Side-chain substitutions in a minibinder against purine nucleoside phosphorylase

The target is a purine nucleoside phosphorylase. The site is built mainly from loops and helices, and it mixes many basic side chains with aromatic, aliphatic and acidic ones.

Target sequence: MYNKTMLIYPEIFKGLQIEAFFTKRIEKFEDFKDSLPFKLYLPIQRHTDSIAILNSYAEPSIADAVITDQKNLFIGVKTADCLAALIFDPEKKVIGTVHAGWRGTAKGILKKTIFKMKEICGCEPKNLLIAFGPYIKGCCYEVGQEVIEELRKEIPEKEYILRVNGKKHVDIGIANLLQAISAGVKKENIWISEDCTYCKNNEYASYRFHGKKAARQYGVIGML

Starting binder sequence: NIYNWKENPPKRRAFYSLMRIVLDSLDDQRDEQPPGSKNVSLSEEDLEDYYEEFLGDLKRNGVTDLSDEEKKELFKIFIKEIIKELKKD

Modelled complex:
């Protein structure tokens, strides 16, 4: 069993009939997966805007977002610097996960997932609760101008674009916050982890810091 | 029969486990590069590490009846299929 000090429970989900949390760095995924009381669906993430919609447990497919209304099924998202989002509609009883790096953010995957939940499940964006897990924040996420150009095509605001020591940085959490708000999610319904995975690379996996040997952290959500 | 692995759930589960590991590493590497770049690589050391993971995944999924040569051939089949997925843009 994983120690509760390795788990982060977003306050926005407290008291709801769901299990939703983020992990700190996990070295052995299979041990983590086997510790869960229900099966975990984890898609094969490829920085796309593809969304998997589950009516039951299925073998993994290529997707960077998952939507389900099934109980006793965990859905997940895996990261090392990228944004993990957990989504819950308490009225329609629908859950979602989103994986968003800069490529997925530029493709609008979070906004597309919110609209898909509305289209298929009748979810109203104003009722959604969203949690953003630990990610590489703007303090550390230096990028080239070309990344900024791609992001601005989808997200014209400037608040996620920063300068740190004369270098261009991006905060993809702010970018995705802006996208969720533009889709009709209430700002007070969005919880965001305070932790930068690069700054806290002794507690979190960071691809930018650790390189290809990086471990992962996970976001998990399931309805009981 | 290793060539019929798609019809064998334990072997299919091993395939998805390996695919996830390989694509995670390569997609993270690609994500650090400029848009339009496809300069990613698999080193011999990477393949050796992946083979070790693959052997563990076979055992974990109860695939215990393969010879060493069959394991190597199945690994090659899996890697070839994963590279095919990488080339789908």
């Amino acid at each position: 069993m994983y120690n509760k000090t390795m788990l982060i429970y977003p306050e926005i989900f407290k008291g709801l009939q769901i299990e939703a949390f983020f992990t700190k760095r996990i070295e052995k995924f299979e041990d983590f997966k086997d510790s869960l009381p229900f099966k975990l669906y984890l898609p094969i993430q490829r920085h796309t805007d593809s969304i998997a919609i589950l009516n039951s447990y299925a073998e993994p497919s290529i997707a960077d977002a998952v939507i389900t209304d099934q109980k006793n099924l965990f859905i997940g998202v895996k990261t090392a610097d990228c944004l993990a989002a957990l989504i819950f509609d308490p009225e329609k009883k629908v859950i979602g996960t989103v994986h968003a790096g800069w490529r997925g953010t530029a493709k609008g995957i979070l906004k597309k997932t919110i609209f898909k939940m509305k289209e298929i499940c009748g979810c109203e964006p104003k009722n959604l609760l969203i949690a953003f897990g630990p990610y590489i924040k703007g303090c550390c996420y230096e990028v080239g101008q070309e990344v900024i150009e791609e992001l601005r095509k989808e997200i014209p605001e400037k608040e996620y674009i920063l300068r740190v020591n004369g270098k261009k940085h991006v905060d993809i959490g702010i970018a995705n916050l802006l996208q969720a708000i533009s889709a009709g999610v209430k700002k007070e319904n969005i919880w965001i982890s305070e932790d930068c995975t690069y700054c806290k690379n002794n507690e979190y996996a960071s691809y930018r810091f650790h390189g290809k040997k990086a471990a992962r952290q996970y976001g998990v959500i399931g309805m009981l | 029969n290793i060539y019929n692995w798609k019809e064998n759930p334990p072997k299919r589960r091993a395939f998805y486990s390996l695919m996830r590991i390989v694509l995670d590493s390569l997609d993270d590497q690609r994500d650090e590069q400029p848009p339009g770049s496809k300069n990613v690589s698999l080193s011999e050391e990477d393949l050796e590490d992946y083979y070790e993971e693959f052997l563990g995944d076979l055992k974990r999924n109860g695939v215990t009846d393969l010879s060493d040569e069959e394991k190597k051939e199945l690994f090659k089949i899996f890697i070839k299929e994963i590279i095919k997925e990488l080339k789908k843009d």

The 89-residue binder lays its first helix across the site, from target Glu59 and Ile44, past Arg46 and Lys78, to Trp102, Arg103 and Tyr207. Its second and third helices add contacts alongside. All structures and effects here come from comparing computed models of the interface, and none is measured. Each variant is made from the current lead and judged against it, beginning with the starting binder.

With D28H in place, predicted binding to the target is far stronger than for the starting binder. Binder Asp28, in the first helix, rests against target Tyr207 and forms a salt bridge with Arg216. Histidine keeps the tyrosine contact and gives up the bridge, while binder Asp24 now pairs with Arg216. One reading is that this arginine is better served by Asp24 without a second acid nearby. This variant becomes the current lead.

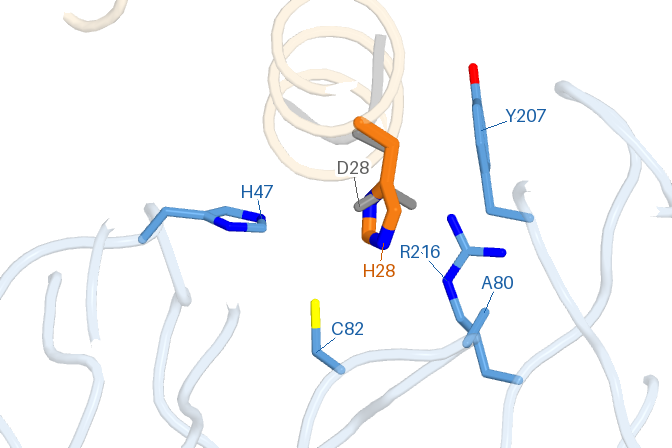
D28H, with the old side chain in gray, the new one in orange, and target residues including His47, Tyr207 and Arg216 in blue. Here and below, any dashes link polar atoms that lie close in one sampled model; only those that persist from model to model count as bonds in the text.

Bearing the D24E substitution, the binder is predicted to bind the target far less strongly. Binder Asp24 bridges to both Lys78 and Arg216 on the target's strands, whereas the glutamate variant cannot be placed reliably. Since the charge is unchanged, the extra methylene probably spoils the fit between these partners. Asp24 stays.

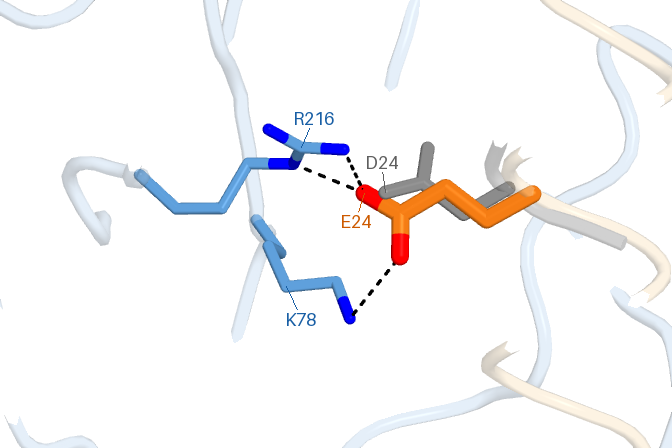
D24E beside target Lys78 and Arg216.

The H28F variant's modelled grip on the target is looser than the current lead's. Phenylalanine keeps the contact with target Tyr207 and also reaches Ala80, but binder Glu32, one turn along the helix, no longer lies against Tyr207 or Arg208. The larger, nonpolar ring may gain its contact at this neighbour's expense, and the current lead keeps histidine.

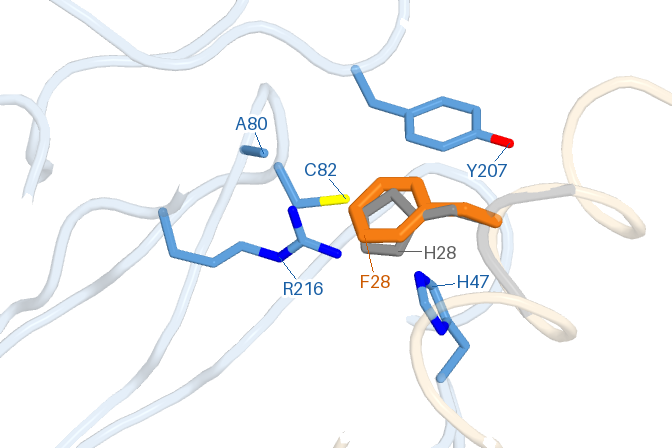
H28F among target His47, Ala80, Tyr207 and Arg216.

With D31Q in place, binding is computed to be weaker than for the current lead. Binder Asp31, near the end of the first helix, hydrogen-bonds to target His47 and forms a salt bridge with Arg103. Glutamine touches both and adds contact with Trp102, but it loses the His47 bond and offers Arg103 a neutral hydrogen bond. The charge pair appears to be worth more, and Asp31 is retained.

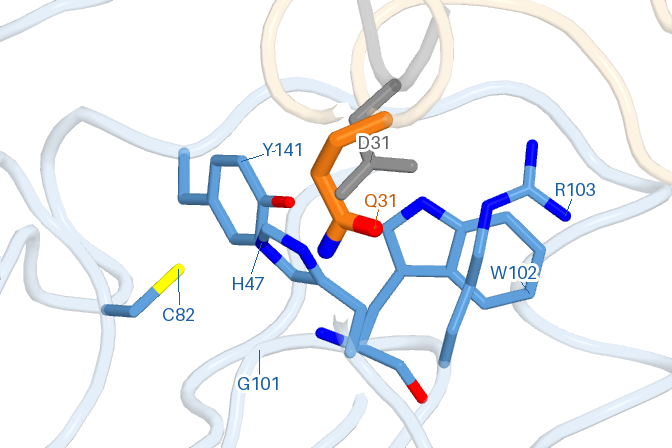
D31Q with target His47, Trp102 and Arg103.

Bearing R20Q/R30P, the binder is expected to bind far less strongly. In the current lead, binder Arg20 contacts target Leu42 and Lys78, and binder Arg30 lies against Arg103. The variant has no dependable bound arrangement and is dropped. Proline lacks the backbone amide hydrogen that a helix uses, making it a plausible cause, although this pair alone cannot separate the effects.

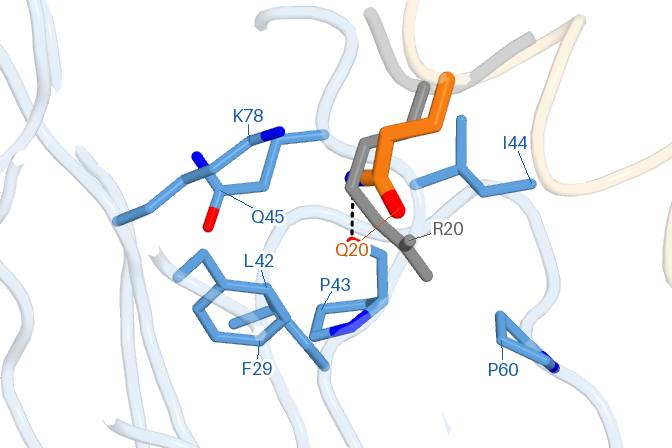
R20Q near target Leu42, Ile44 and Lys78.

The R12Q/E32K variant's predicted grip is far looser than before. Binder Arg12 and Glu32 tie opposite ends of the first helix to target Glu59 and Arg208, respectively. The variant neutralizes one binder charge and reverses the other, and its position on the target becomes uncertain. Either change could be responsible, and neither is kept.

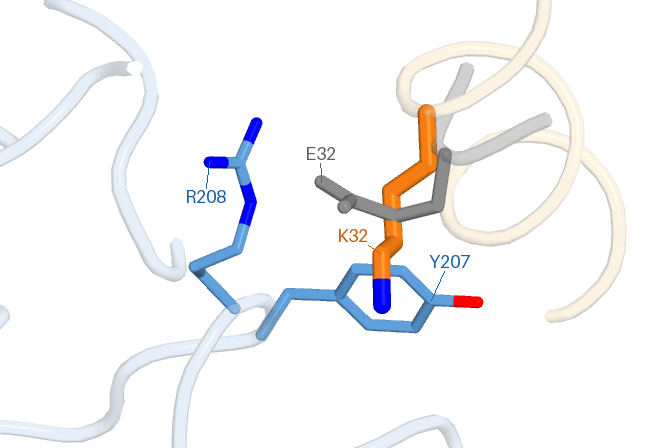
E32K beside target Tyr207 and Arg208.

With R60N/L86Y in place, modelled binding is about the same as for the current lead. Binder Arg60, in the second helix, leans on target Glu30, which the shorter asparagine scarcely reaches. In the third helix, tyrosine at 86 only grazes target Arg46, as leucine does. Both side chains seem peripheral, and the current lead is unchanged.

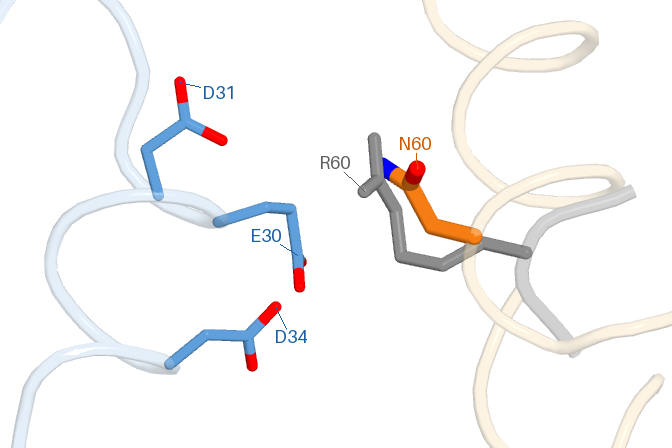
R60N facing target Glu30, Asp31 and Asp34.

Bearing R20Q/L86A, the binder is predicted to bind with roughly unchanged strength. Binder Gln20 preserves arginine's hydrogen bond to the backbone of target Leu42, shifts its packing to Ile44 and makes a backbone hydrogen bond with Lys78. Binder Ala86 remains at the fringe of target Arg46. The pair is not adopted, but its tolerance suggests that proline was the main problem in R20Q/R30P.

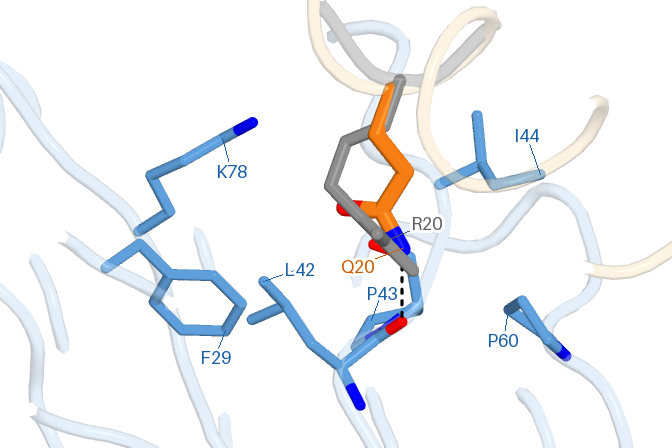
R20Q with target Leu42, Ile44, Pro60 and Lys78.

The D27M/L86A variant's computed grip is tighter than before. Binder Met27 gives up aspartate's salt bridge to target Arg46 but still lies against Arg46 and His47, where a flexible, nonpolar chain may cover the surface well. Binder Ala86 now makes a backbone hydrogen bond with Arg46, and binder His28 gains contact with His47. The earlier neutral pair containing L86A hints that methionine matters more, but neither substitution is tested alone. Both pass into the current lead.

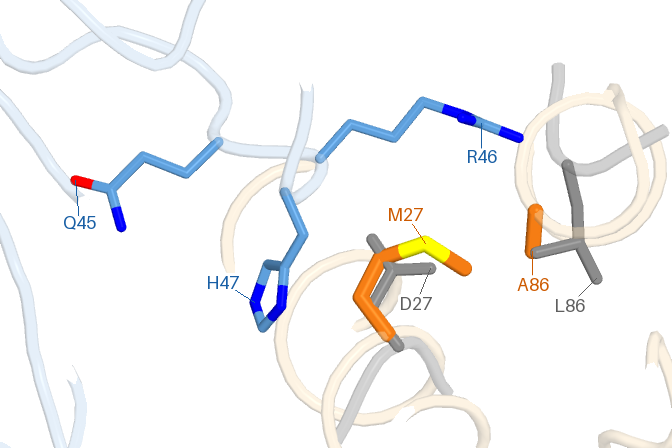
D27M/L86A around target Gln45, Arg46 and His47.

With H28R in place, predicted binding is about level with the current lead. Arginine keeps the contact with target Tyr207 and trades His47 for Ala80, to whose backbone it hydrogen-bonds. It also brings a positive charge close to target Arg216, which may cancel the benefit of that bond. His28 remains in the binder.

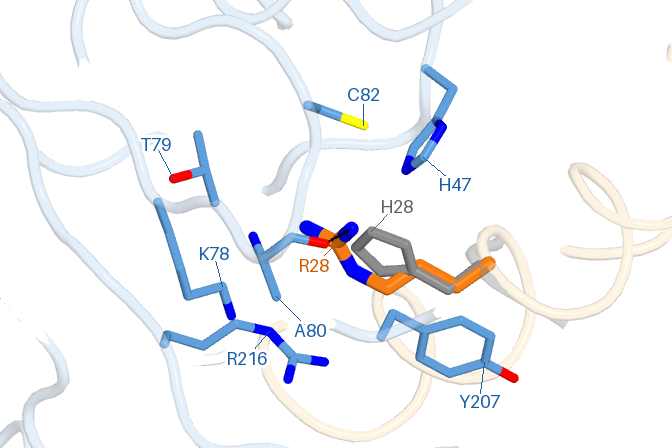
H28R among target His47, Ala80, Tyr207 and Arg216.

Bearing the R20S substitution, the binder is modelled to bind the target more strongly. Serine gives up arginine's contacts with target Leu42 and hydrogen-bonds to Lys78 through its side chain as well as its backbone. Elsewhere, binder Asp24 gains a hydrogen bond to target His47, and binder Arg30 and Asp89 gain backbone bonds to Arg103 and Arg46, respectively. A small polar residue may let the helix settle more favorably. R20S joins the current lead.

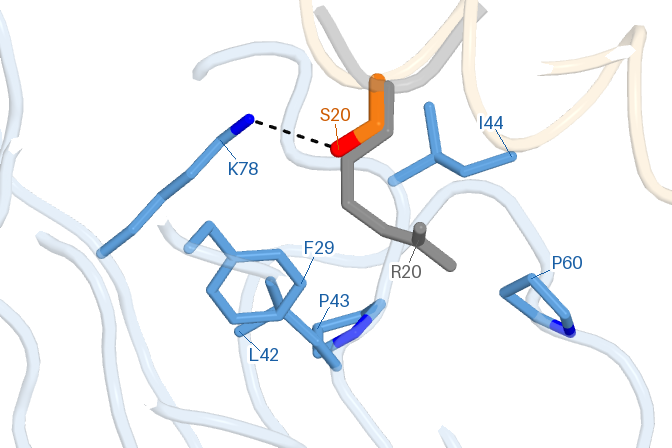
R20S near target Leu42, Ile44 and Lys78.

The I21D/S43W variant's expected grip is no tighter or looser than before. Binder Ile21 hardly meets target Lys78, while aspartate forms a salt bridge with it. At loop position 43, tryptophan stays as marginal to target Lys212 as serine is. Binder Asp46 gains a bridge to target Lys213, but binder Asp24 loses its bond to His47. The added charge pairs bring no net gain, and neither substitution is carried forward.

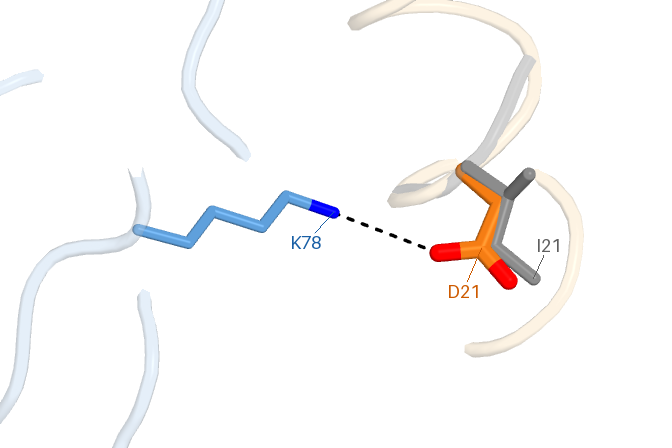
I21D beside target Lys78.

With L23D in place, computed binding is far weaker than for the current lead. Binder Leu23, midway along the first helix, rests on target Arg46. Aspartate keeps that contact and adds a salt bridge, yet binder Tyr16 comes away from target Glu59 and Pro60, and binder Asp24 loses its His47 bond. Leucine's nonpolar shape seems to seat the helix in a way that a charge pair cannot, and it stays.

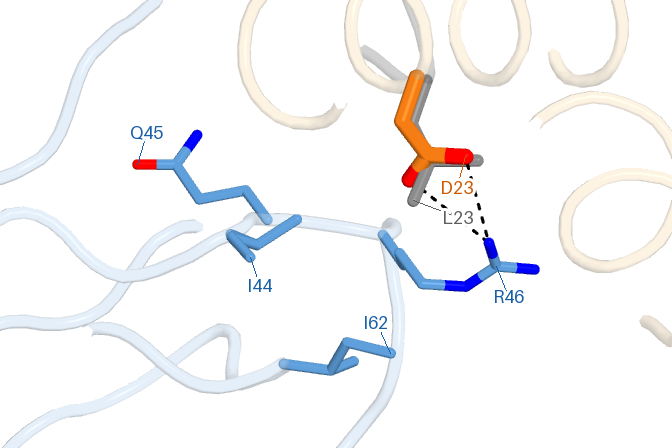
L23D with target Ile44, Arg46 and Ile62.

Bearing the S20H substitution, the binder is predicted to bind less strongly. Histidine reaches target Leu42 and Ile44 and keeps the backbone bond with Lys78, but serine's side-chain bond to that lysine disappears, as does the bond from binder Asp24 to target His47. As with arginine, added bulk appears less useful than a short polar contact. Ser20 is retained.

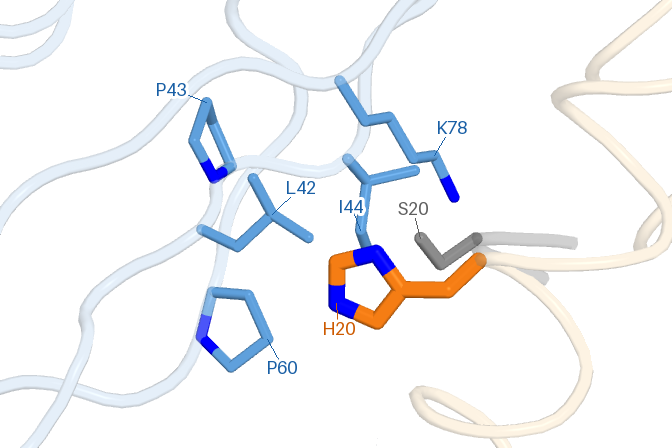
S20H among target Leu42, Ile44 and Lys78.

The D24L variant's modelled grip is far looser than before. Leucine touches target Lys78 and Arg216 but can form neither aspartate's salt bridge to Arg216 nor its hydrogen bond to His47. Binder Tyr16 and His28 also lose some packing. Together with D24E, this suggests that the position needs both the charge and the short reach of aspartate, which is kept.

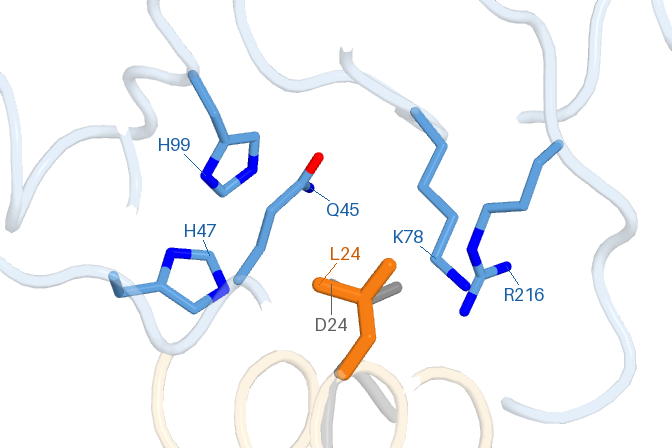
D24L near target His47, Lys78 and Arg216.

With L23F/D89E in place, binding is expected to be far weaker than for the current lead. Binder Phe23 extends beyond target Arg46 to Ile44 and Ile62, while Glu89, at the binder's C-terminus, loses the backbone bond to Arg46. Binder Asp24, Asp46 and Glu85 also shed contacts. The ring may be too bulky for proper seating, though its effect cannot be separated from the terminal change. Both are set aside.

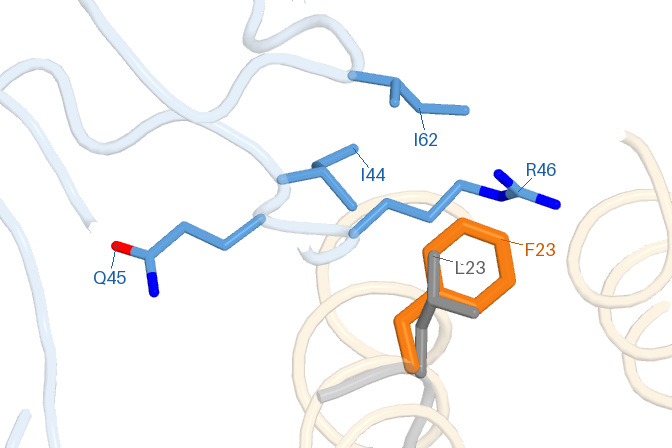
L23F facing target Ile44, Arg46 and Ile62.

Bearing E32R/D89R, the binder is computed to bind far less strongly. Binder Glu32 pairs with target Arg208, and binder Asp89 makes a backbone bond with Arg46, so each substitution puts a positive charge near a target arginine. No trustworthy complex emerges, and the pair is not kept. Repulsion at 32 would also fit R12Q/E32K, although neither variant isolates it.

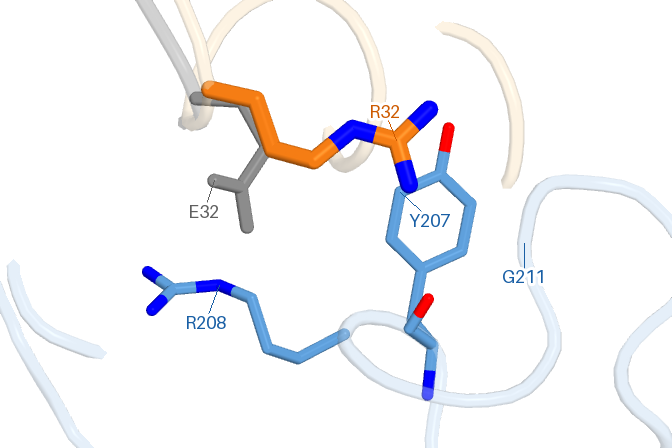
E32R, laid onto the earlier design's pose, with target Tyr207, Arg208 and Gly211.

The E85N variant's predicted grip is looser than before. Binder Glu85, in the third helix, lies against target Arg46 and Ile62 and forms a salt bridge with the arginine. The shorter, neutral asparagine retains only a backbone bond to Arg46, and binder Asp89 loses its own bond to that residue. Glutamate's reach and charge probably help hold this end of the binder, and it stays.

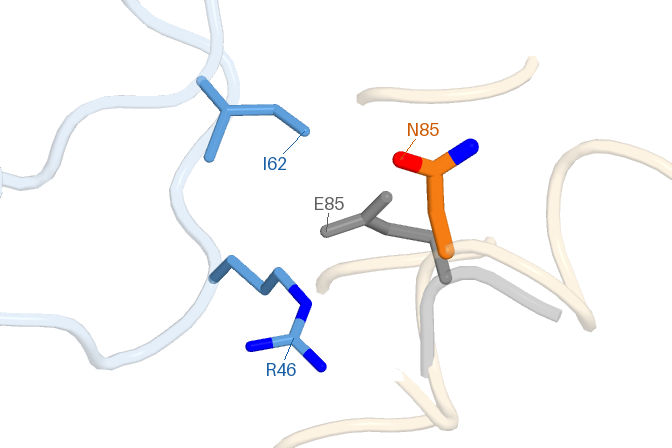
E85N beside target Arg46 and Ile62.

The best design of the series carries R20S/D27M/H28-forming D28H/L86A. It is predicted to bind far more strongly than the starting binder, and its interface is modelled with confidence.

Final binder sequence: NIYNWKENPPKRRAFYSLMSIVLDSLMHQRDEQPPGSKNVSLSEEDLEDYYEEFLGDLKRNGVTDLSDEEKKELFKIFIKEIIKEAKKD

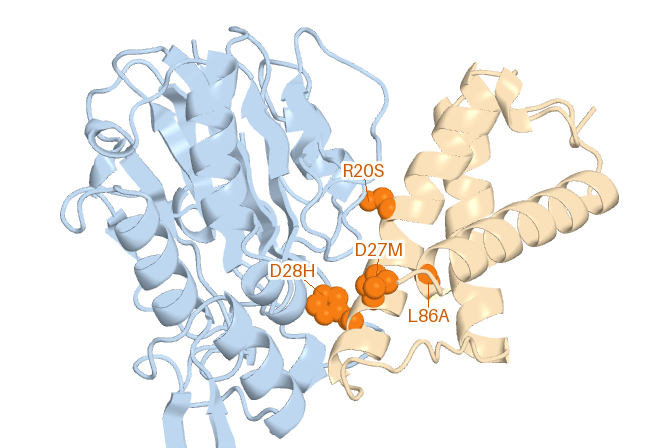
The final complex, with the target in pale blue, the binder in pale orange and the side chains that differ from the start as orange spheres.

The predictions favor a binder whose first helix carries the interface and presents well-placed acids to the target's basic residues. The clearest requirement is aspartate at 24, facing target His47, Lys78 and Arg216. Aspartate at 31 suits target Arg103, and glutamate at 85 supports the interface from the third helix through target Arg46. Glutamate at 32, opposite target Arg208, also looks worth keeping, though the evidence comes from paired substitutions.

Between these acids, the models prefer a small hydrogen-bonding serine at 20, leucine at 23 and methionine at 27, the last tested only with alanine at 86. Position 28 favors histidine against target Tyr207, with arginine about as good and aspartate or phenylalanine poorer. Binder Arg12, Tyr16, Met19 and Pro35 extend the contact surface, but their individual contributions are untested. Positions 21, 43 and 60 tolerate the paired changes tried.

The predictions argue against lengthening binder Asp24 or making it nonpolar, replacing the acids at 31 or 85 with amides, and placing an acid at 23. With less certainty, they also disfavor a large ring at 23, proline at 30 and a positive charge at 32. An extra salt bridge or wider packing does not by itself improve predicted binding at this site, so each substitution is best judged by what happens to the contacts along the whole helix.